User: What is the starting design, and how does it sit on its target?

Reply: The target is a bacterial PIN domain protein: MNFLLDTHTLLWSLFEPTRLGRKGAEILGNADETIFVSVVSFWELSLKYSIGRLELNNVGPEDFPCLVRQAGFEVLPLAEADAATFHHLPRLEHKDPFDCLLIWQAISRKLTFISQDKACAAYKKQGLKVIW

The starting design is a 63-residue minibinder: QDLLEEVLIQLIKQYGGENEEEFIKVFEDFKKKGGSLAKVLRWFLRKAYELAREKEEEKKKNQ

The predicted pose of the binder on its target:
């Protein structure tokens, strides 16, 4: 079973694990589980940091690829097909493009999405599998 | 030196509770043996979650 983290789940897994959900903590705490972190999340972190919407202690956005790999997570690149086929995902109310790209990667690559965001449930019709 | 090492140390200090010294020893022993810090981090992530849930359950029993 392969998993994809949303950006908040990535941050909580490294810095605030007590904010994880029960299933998320179980999966993230098992080093045998395959956990992906998308380049899209690195972009989101870098952007939000640059515009003052994200505070980080003792790390910068550029440290995340190294941290993710050291934590035993795998980096999921943004492939040409991911970007070019993104239009197949219906636009649902107020989802930002980072969330939508992450959701599309999860659907198209058949990864189980670990996210607290209840709005993701609207994408189950498009094939999204979500746990928390 | 290692960013993950620093992250793990801060997690243990913040969430280790009364077991902080035991967790630091586990980390140091694993590091000396050249073991995977990823495994220690993933293991402690689950431990921190479990300890927080136990603390919440104890508070509910006192109400």
């Amino acid at each position: 079973m392969n998993f994809l983290l949303d950006t908040h789940t990535l941050l909580w897994s490294l810095f605030e694990p007590t904010r994880l959900g029960r299933k998320g903590a179980e999966i993230l705490g098992n080093a045998d589980e395959t956990i992906f972190v998308s380049v899209v999340s690195f972009w989101e972190l870098s952007l939000k940091y640059s515009i003052g919407r994200l505070e980080l202690n003792n790390v910068g956005p550029e440290d995340f690829p190294c941290l993710v790999r050291q934590a035993g997570f795998e980096v999921l690149p943004l492939a040409e097909a991911d970007a070019a086929t993104f239009h197949h995902l219906p636009r649902l109310e107020h989802k930002d493009p980072f969330d939508c790209l992450l959701i599309w990667q999860a659907i198209s690559r058949k990864l189980t999405f670990i996210s607290q965001d209840k709005a993701c449930a609207a994408y189950k019709k498009q094939g999204l599998k979500v746990i928390w | 030196q290692d960013l993950l090492e620093e992250v793990l140390i801060q997690l243990i200090k913040q969430y280790g509770g009364e077991n902080e010294e035991e967790f630091i020893k586990v980390f140091e022993d694993f590091k000396k043996k050249g073991g995977s810090l990823a495994k220690v981090l993933r293991w402690f992530l689950r431990k921190a979650y479990e300890l927080a849930r136990e603390k919440e359950e104890e508070k509910k029993k006192n109400q």

All structures and outcomes here are computed, not measured. The binder's first helix lies against the target's Leu14 to Thr18, Asp63, Leu67, Gln70 and Ala71. Its third helix covers the target's Pro17 and Leu20 to Leu28, with binder Arg42 hydrogen-bonding to the backbone of an adjoining target loop.

User: Binder Tyr49 lies along the target's Leu20, Gly21, Arg22 and Ala25. Any binding benefit from Tyr49→Trp?

Reply: Yes, a predicted benefit, making this the running best. Tryptophan adds the target's Thr18 and hydrogen-bonds to the backbone of Leu20 instead of Arg22, while binder Arg53 gains a bond to Thr18's backbone. The larger ring probably covers this stretch better.

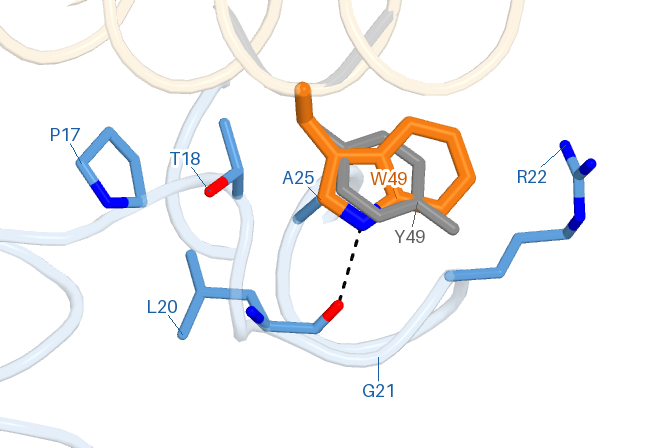
Tyr49→Trp by the target's Thr18, Leu20 and Arg22, with the old side chain gray, the new orange and target residues blue. In every panel, a dashed line is a polar contact in that particular model; the text follows the consensus of the predictions, so the two can differ.

User: Binder Lys39 touches the target's Ala31. Tell me what Lys39→Arg does to affinity.

Reply: It leaves predicted affinity about unchanged, so lysine stays. Arginine adds a salt bridge to the target's Asp32, but such pairs often gain little when exposed to water.

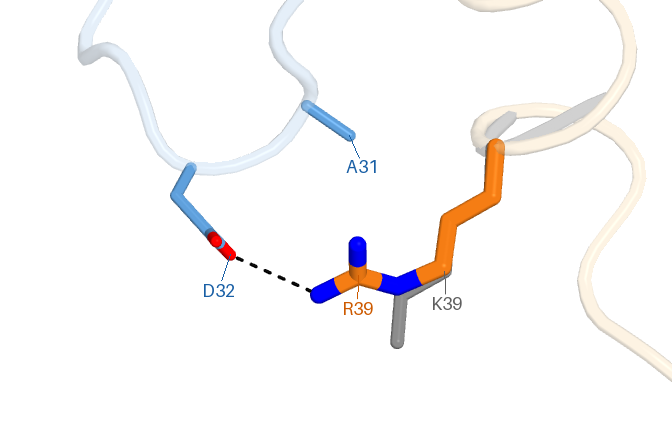
Lys39→Arg by the target's Ala31 and Asp32.

User: Binder Tyr15 rests on the target's Glu16, Pro17 and Thr18. Does binding rise after Tyr15→Met?

Reply: No, predicted binding falls sharply. Methionine makes no lasting contact, and binder Arg42 loses its bond to the target's Ala71 backbone. A flat ring probably suits the proline surface better than a flexible chain.

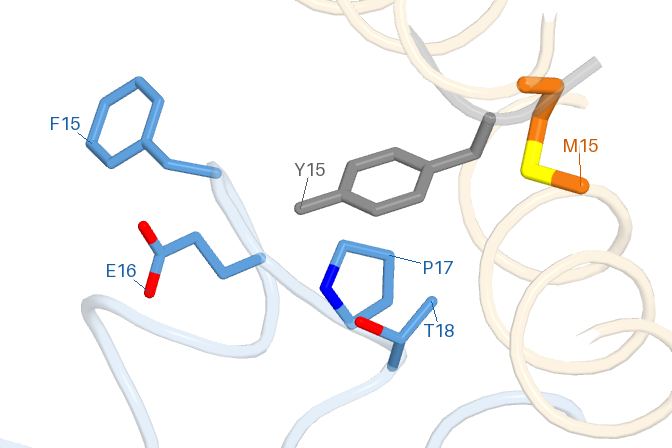
Tyr15→Met by the target's Glu16, Pro17 and Thr18.

User: Binder Leu3 meets the target's Val59, Asp63 and Leu67. Any benefit from Leu3→Pro?

Reply: None, it's a predicted liability. Proline keeps only Leu67. Its shorter reach likely costs more than binder Asp2's new hydrogen bond to the target's Gln70 repays.

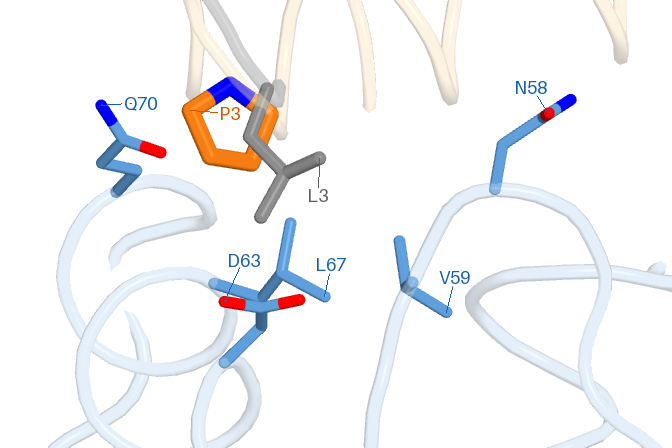
Leu3→Pro by the target's Val59, Asp63 and Leu67.

User: Binder Ala38 sits against the target's Ala71. What does Ala38→Leu do to affinity?

Reply: It greatly lowers predicted affinity, and the binder has no reliable placement. The helix probably approaches too closely here to fit leucine.

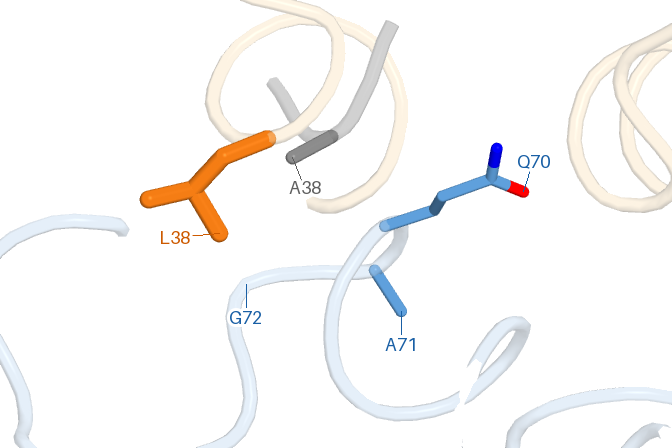
Ala38→Leu by the target's Gln70, Ala71 and Gly72.

User: Binder Gln1 grazes the target's Gln70, Leu4 contacts its Gln70 and Ala71, and Arg46 meets its Glu26. Does binding rise after Gln1→Ser, Leu4→Ile and Arg46→Leu together?

Reply: Yes, predicted binding rises, and all three join the running best. Ser1 has no stable contact, Ile4 keeps leucine's contacts, and Leu46 touches the target's Ala25 and Glu26. Binder Arg42 shifts a backbone bond from the target's Ala71 to Gly72. Added nonpolar packing may help, but no single substitution can be credited.

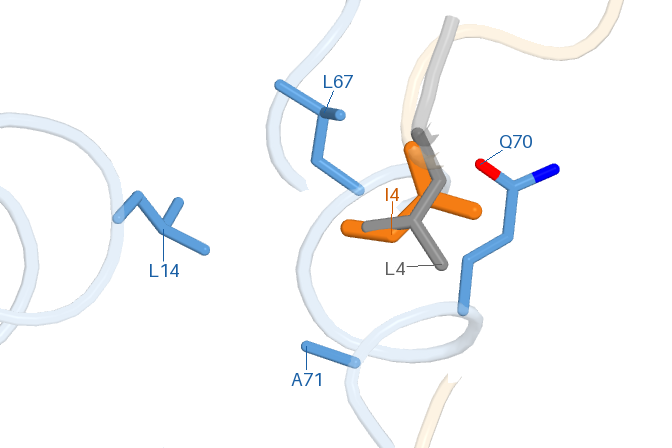
Leu4→Ile by the target's Leu67, Gln70 and Ala71.

User: Binder Ile4 contacts the target's Gln70 and Ala71, Tyr15 covers its Glu16 to Thr18, and Arg53 bonds to its Thr18 and Leu20 backbone. Any benefit from Ile4→Met, Tyr15→Asn and Arg53→Tyr?

Reply: None, the set is a predicted liability. Met4 adds the target's Leu67 but loses a backbone bond to Gln70, Asn15 only brushes Thr18, and Tyr53 holds no contact. Losing the ring at 15 is a plausible cause, though this step cannot isolate it.

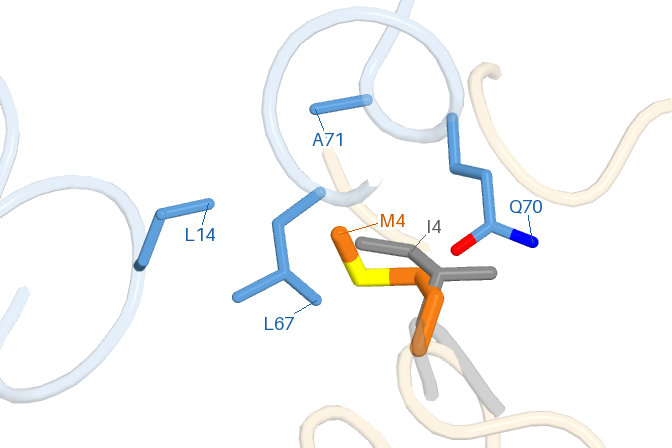
Ile4→Met by the target's Leu67, Gln70 and Ala71.

User: Binder Tyr15 and Arg53 keep those contacts in the running best, and Leu46 touches the target's Ala25 and Glu26. What do Tyr15→Val, Leu46→Glu and Arg53→Lys do to affinity?

Reply: They lower predicted affinity drastically, leaving no dependable binding position. Valine lacks the ring, glutamate may repel the target's Glu26, and lysine offers fewer hydrogen bonds. Any could contribute.

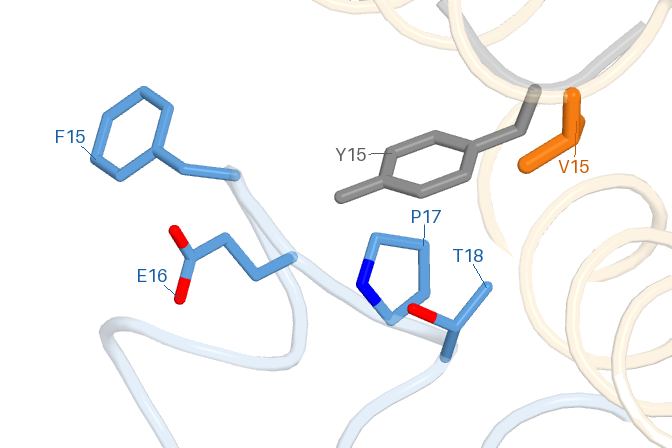
Tyr15→Val by the target's Glu16, Pro17 and Thr18.

User: Binder Ser1 has no regular partner on the target. Does binding rise after Ser1→Met?

Reply: No, predicted binding stays about flat, and serine remains. Methionine finds no partner either, so this terminus appears to lie outside the interface.

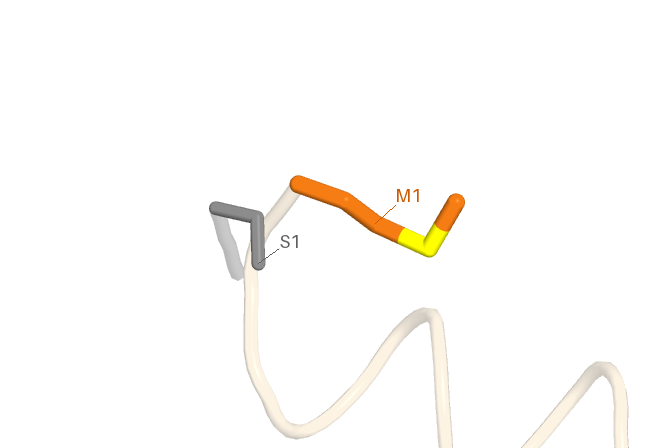
Ser1→Met, with no target residue near enough to draw.

User: Binder Ile4 lies on the target's Gln70 and Ala71. Any benefit from Ile4→Trp?

Reply: None, it's a large predicted liability. Tryptophan reaches the target's Leu14 and bonds to Leu67's backbone, but gives up Ala71 and the bond to Gln70. Binder Leu11 also leaves the target's Pro17, suggesting that the bulk displaces the helix.

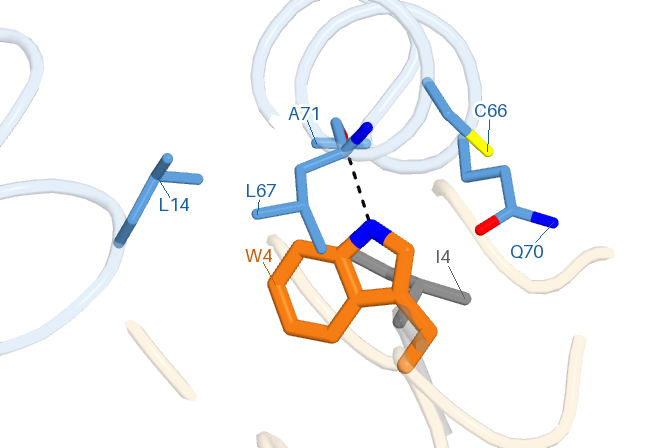
Ile4→Trp by the target's Leu14, Leu67, Gln70 and Ala71.

User: Binder Leu11 touches the target's Leu14, Phe15 and Pro17. Tell me what Leu11→Gln does to affinity.

Reply: Predicted affinity is roughly unchanged, so leucine stays. Glutamine keeps Pro17 and hydrogen-bonds to Leu14's backbone, perhaps offsetting the lost packing.

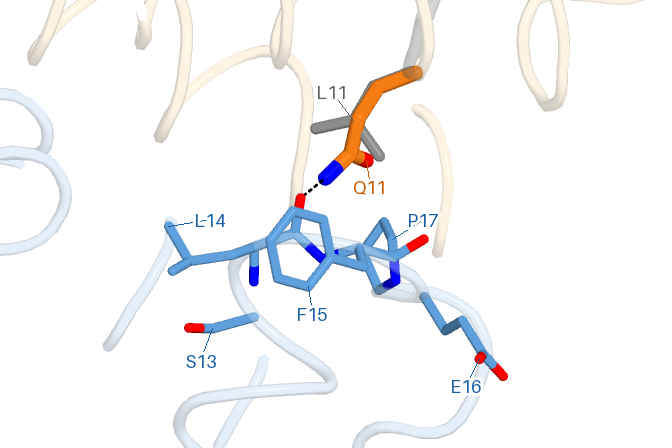
Leu11→Gln by the target's Leu14, Phe15 and Pro17.

User: Binder Ile4 still sits on the target's Gln70 and Ala71. Does binding rise after Ile4→Met alone?

Reply: No, it stays about flat in the prediction, and isoleucine is kept. Methionine trades the Gln70 backbone bond for contact with the target's Leu67. That points to positions 15 or 53 for the earlier loss involving Met4.

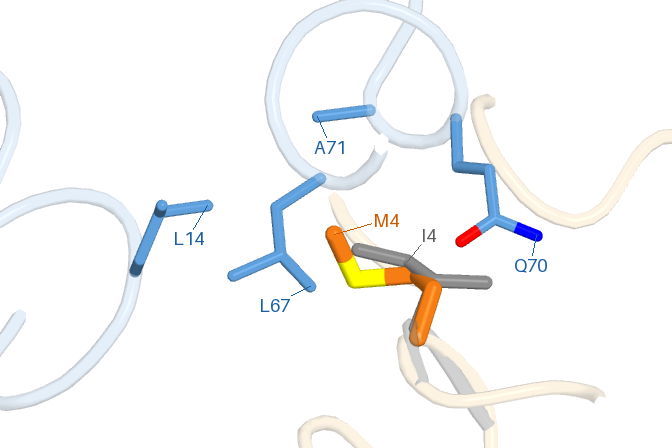
Ile4→Met by the target's Leu67, Gln70 and Ala71.

User: Back to binder Ala38, against the target's Ala71. Any benefit from Ala38→Ile?

Reply: None, it's a predicted liability. Isoleucine adds the target's Gly72, but binder Arg42 moves its bond from Gly72 back to Ala71, and binder Val7 leaves the target's Phe15. As with leucine, crowding seems likely.

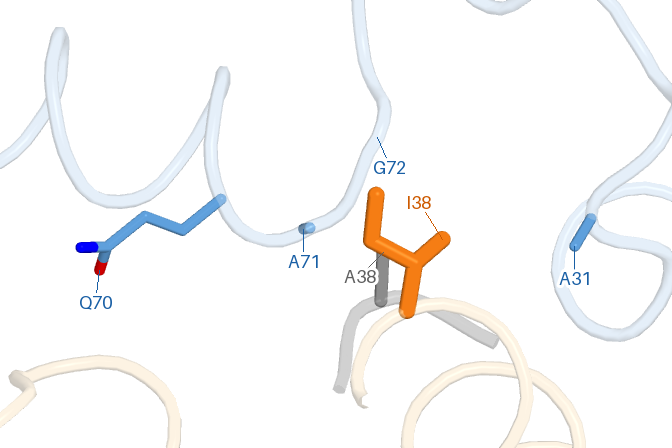
Ala38→Ile by the target's Ala71 and Gly72.

User: Binder Leu45 nestles among the target's Ser13, Pro17, Leu20 and Leu28. What does Leu45→Lys do to affinity?

Reply: It lowers predicted affinity severely, with no convincing placement left. Burying a charge in this largely nonpolar pocket is probably too costly.

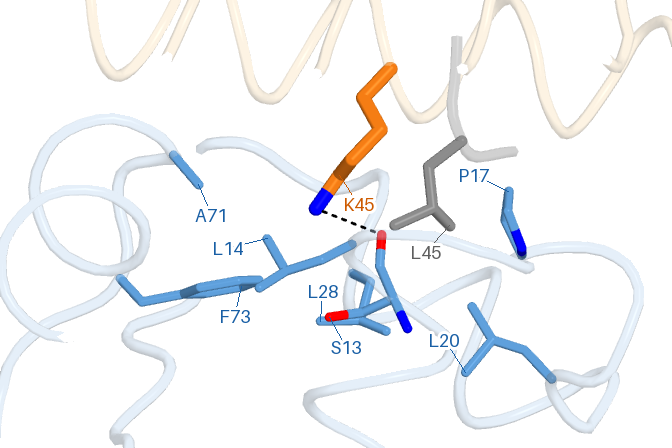
Leu45→Lys by the target's Ser13, Pro17, Leu20 and Leu28.

User: Binder Leu41 touches only the target's Ala71. Does binding rise after Leu41→Tyr?

Reply: Yes, predicted binding rises, giving a new running best. Tyrosine keeps Ala71, adds the target's Leu14 and hydrogen-bonds to Ser13's backbone. It seems to fill spare room and anchor its hydroxyl. The first helix also resettles, with binder Asp2 and Leu3 engaging the target's Gln70.

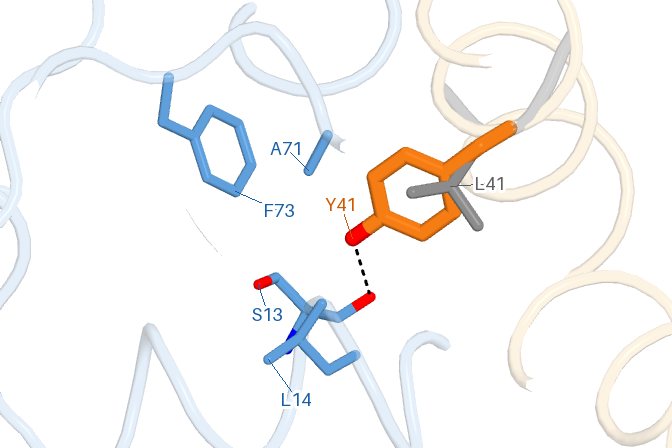
Leu41→Tyr by the target's Ser13, Leu14 and Ala71.

User: Binder Asp2 touches the target's Gln70, Leu3 its Asp63, Leu67 and Gln70, and Leu11 its Phe15 and Pro17. Any benefit from Asp2→Ser, Leu3→Met and Leu11→Ile?

Reply: None, together they're a predicted liability. Ser2 hardly reaches Gln70, Met3 adds the target's Cys66 but loses the Gln70 backbone bond, and Ile11 keeps only Pro17. The first helix probably grips less well.

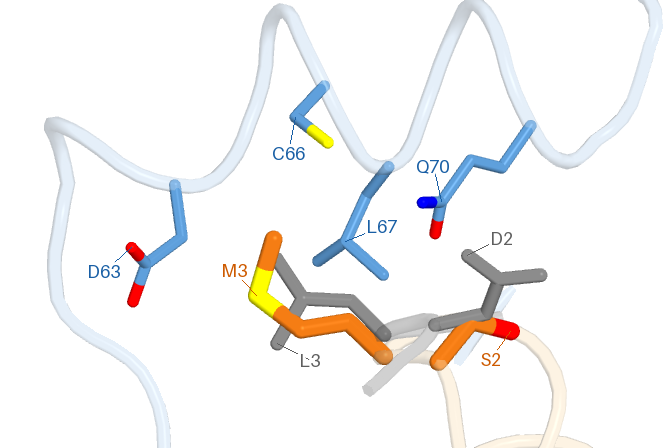
Leu3→Met and Asp2→Ser by the target's Asp63, Cys66, Leu67 and Gln70.

User: What does Leu11→Ile alone do to affinity, with leucine on the target's Phe15 and Pro17?

Reply: It lowers predicted affinity, so it could explain the previous step. Isoleucine again loses Phe15, apparently without a compensating hydrogen bond like glutamine's.

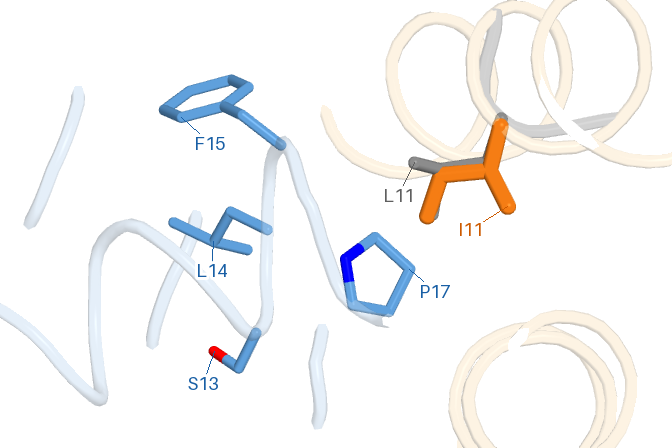
Leu11→Ile by the target's Phe15 and Pro17.

User: Binder Ile4 now contacts the target's Leu67, Gln70 and Ala71. Does binding rise after Ile4→Lys?

Reply: No, predicted binding falls steeply. Lysine touches only Gln70, and binder Asp2 and Leu3 lose their hold on that residue. A charge likely suits this nonpolar patch poorly.

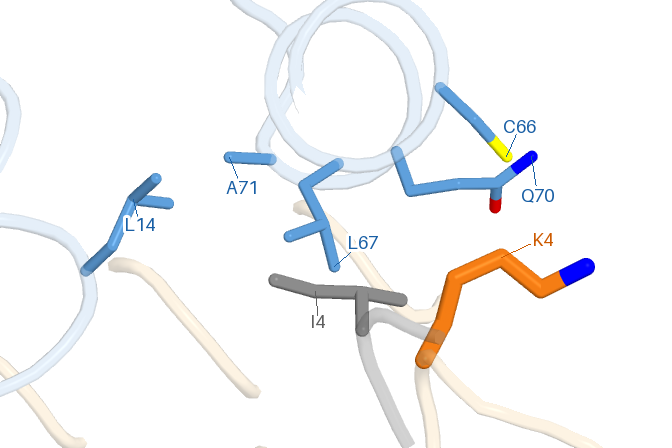
Ile4→Lys by the target's Leu67, Gln70 and Ala71.

User: Which design comes out best?

Reply: The one carrying Gln1→Ser, Leu4→Ile, Leu41→Tyr, Arg46→Leu and Tyr49→Trp, predicted to bind far better than the start: SDLIEEVLIQLIKQYGGENEEEFIKVFEDFKKKGGSLAKVYRWFLLKAWELAREKEEEKKKNQ

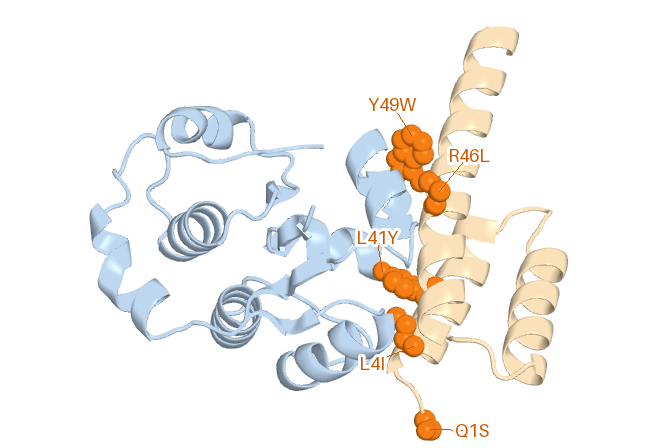
The final complex, with the target pale blue, the binder pale orange and changed side chains as orange spheres.

User: What does this target want from a binder?

Reply: The predictions favor aromatic rings at three binder positions: Tyr15 on the target's Pro17 and Thr18, Tyr41 reaching its Ser13 and Leu14, and Trp49 along its Thr18 to Ala25. They favor a medium nonpolar side chain at 4, alanine at 38, and leucine at 3 and 45. Position 11 takes leucine or, at least before Tyr41 arrives, glutamine. Binder Arg42 bonds extensively to target backbone, though it is never substituted, and Leu46 is supported only as part of a group.

They disfavor lysine at 4 or 45, tryptophan at 4, bulk at 38, proline at 3, isoleucine at 11 and losing the ring at 15. The changes at 1 and 39 make little predicted difference.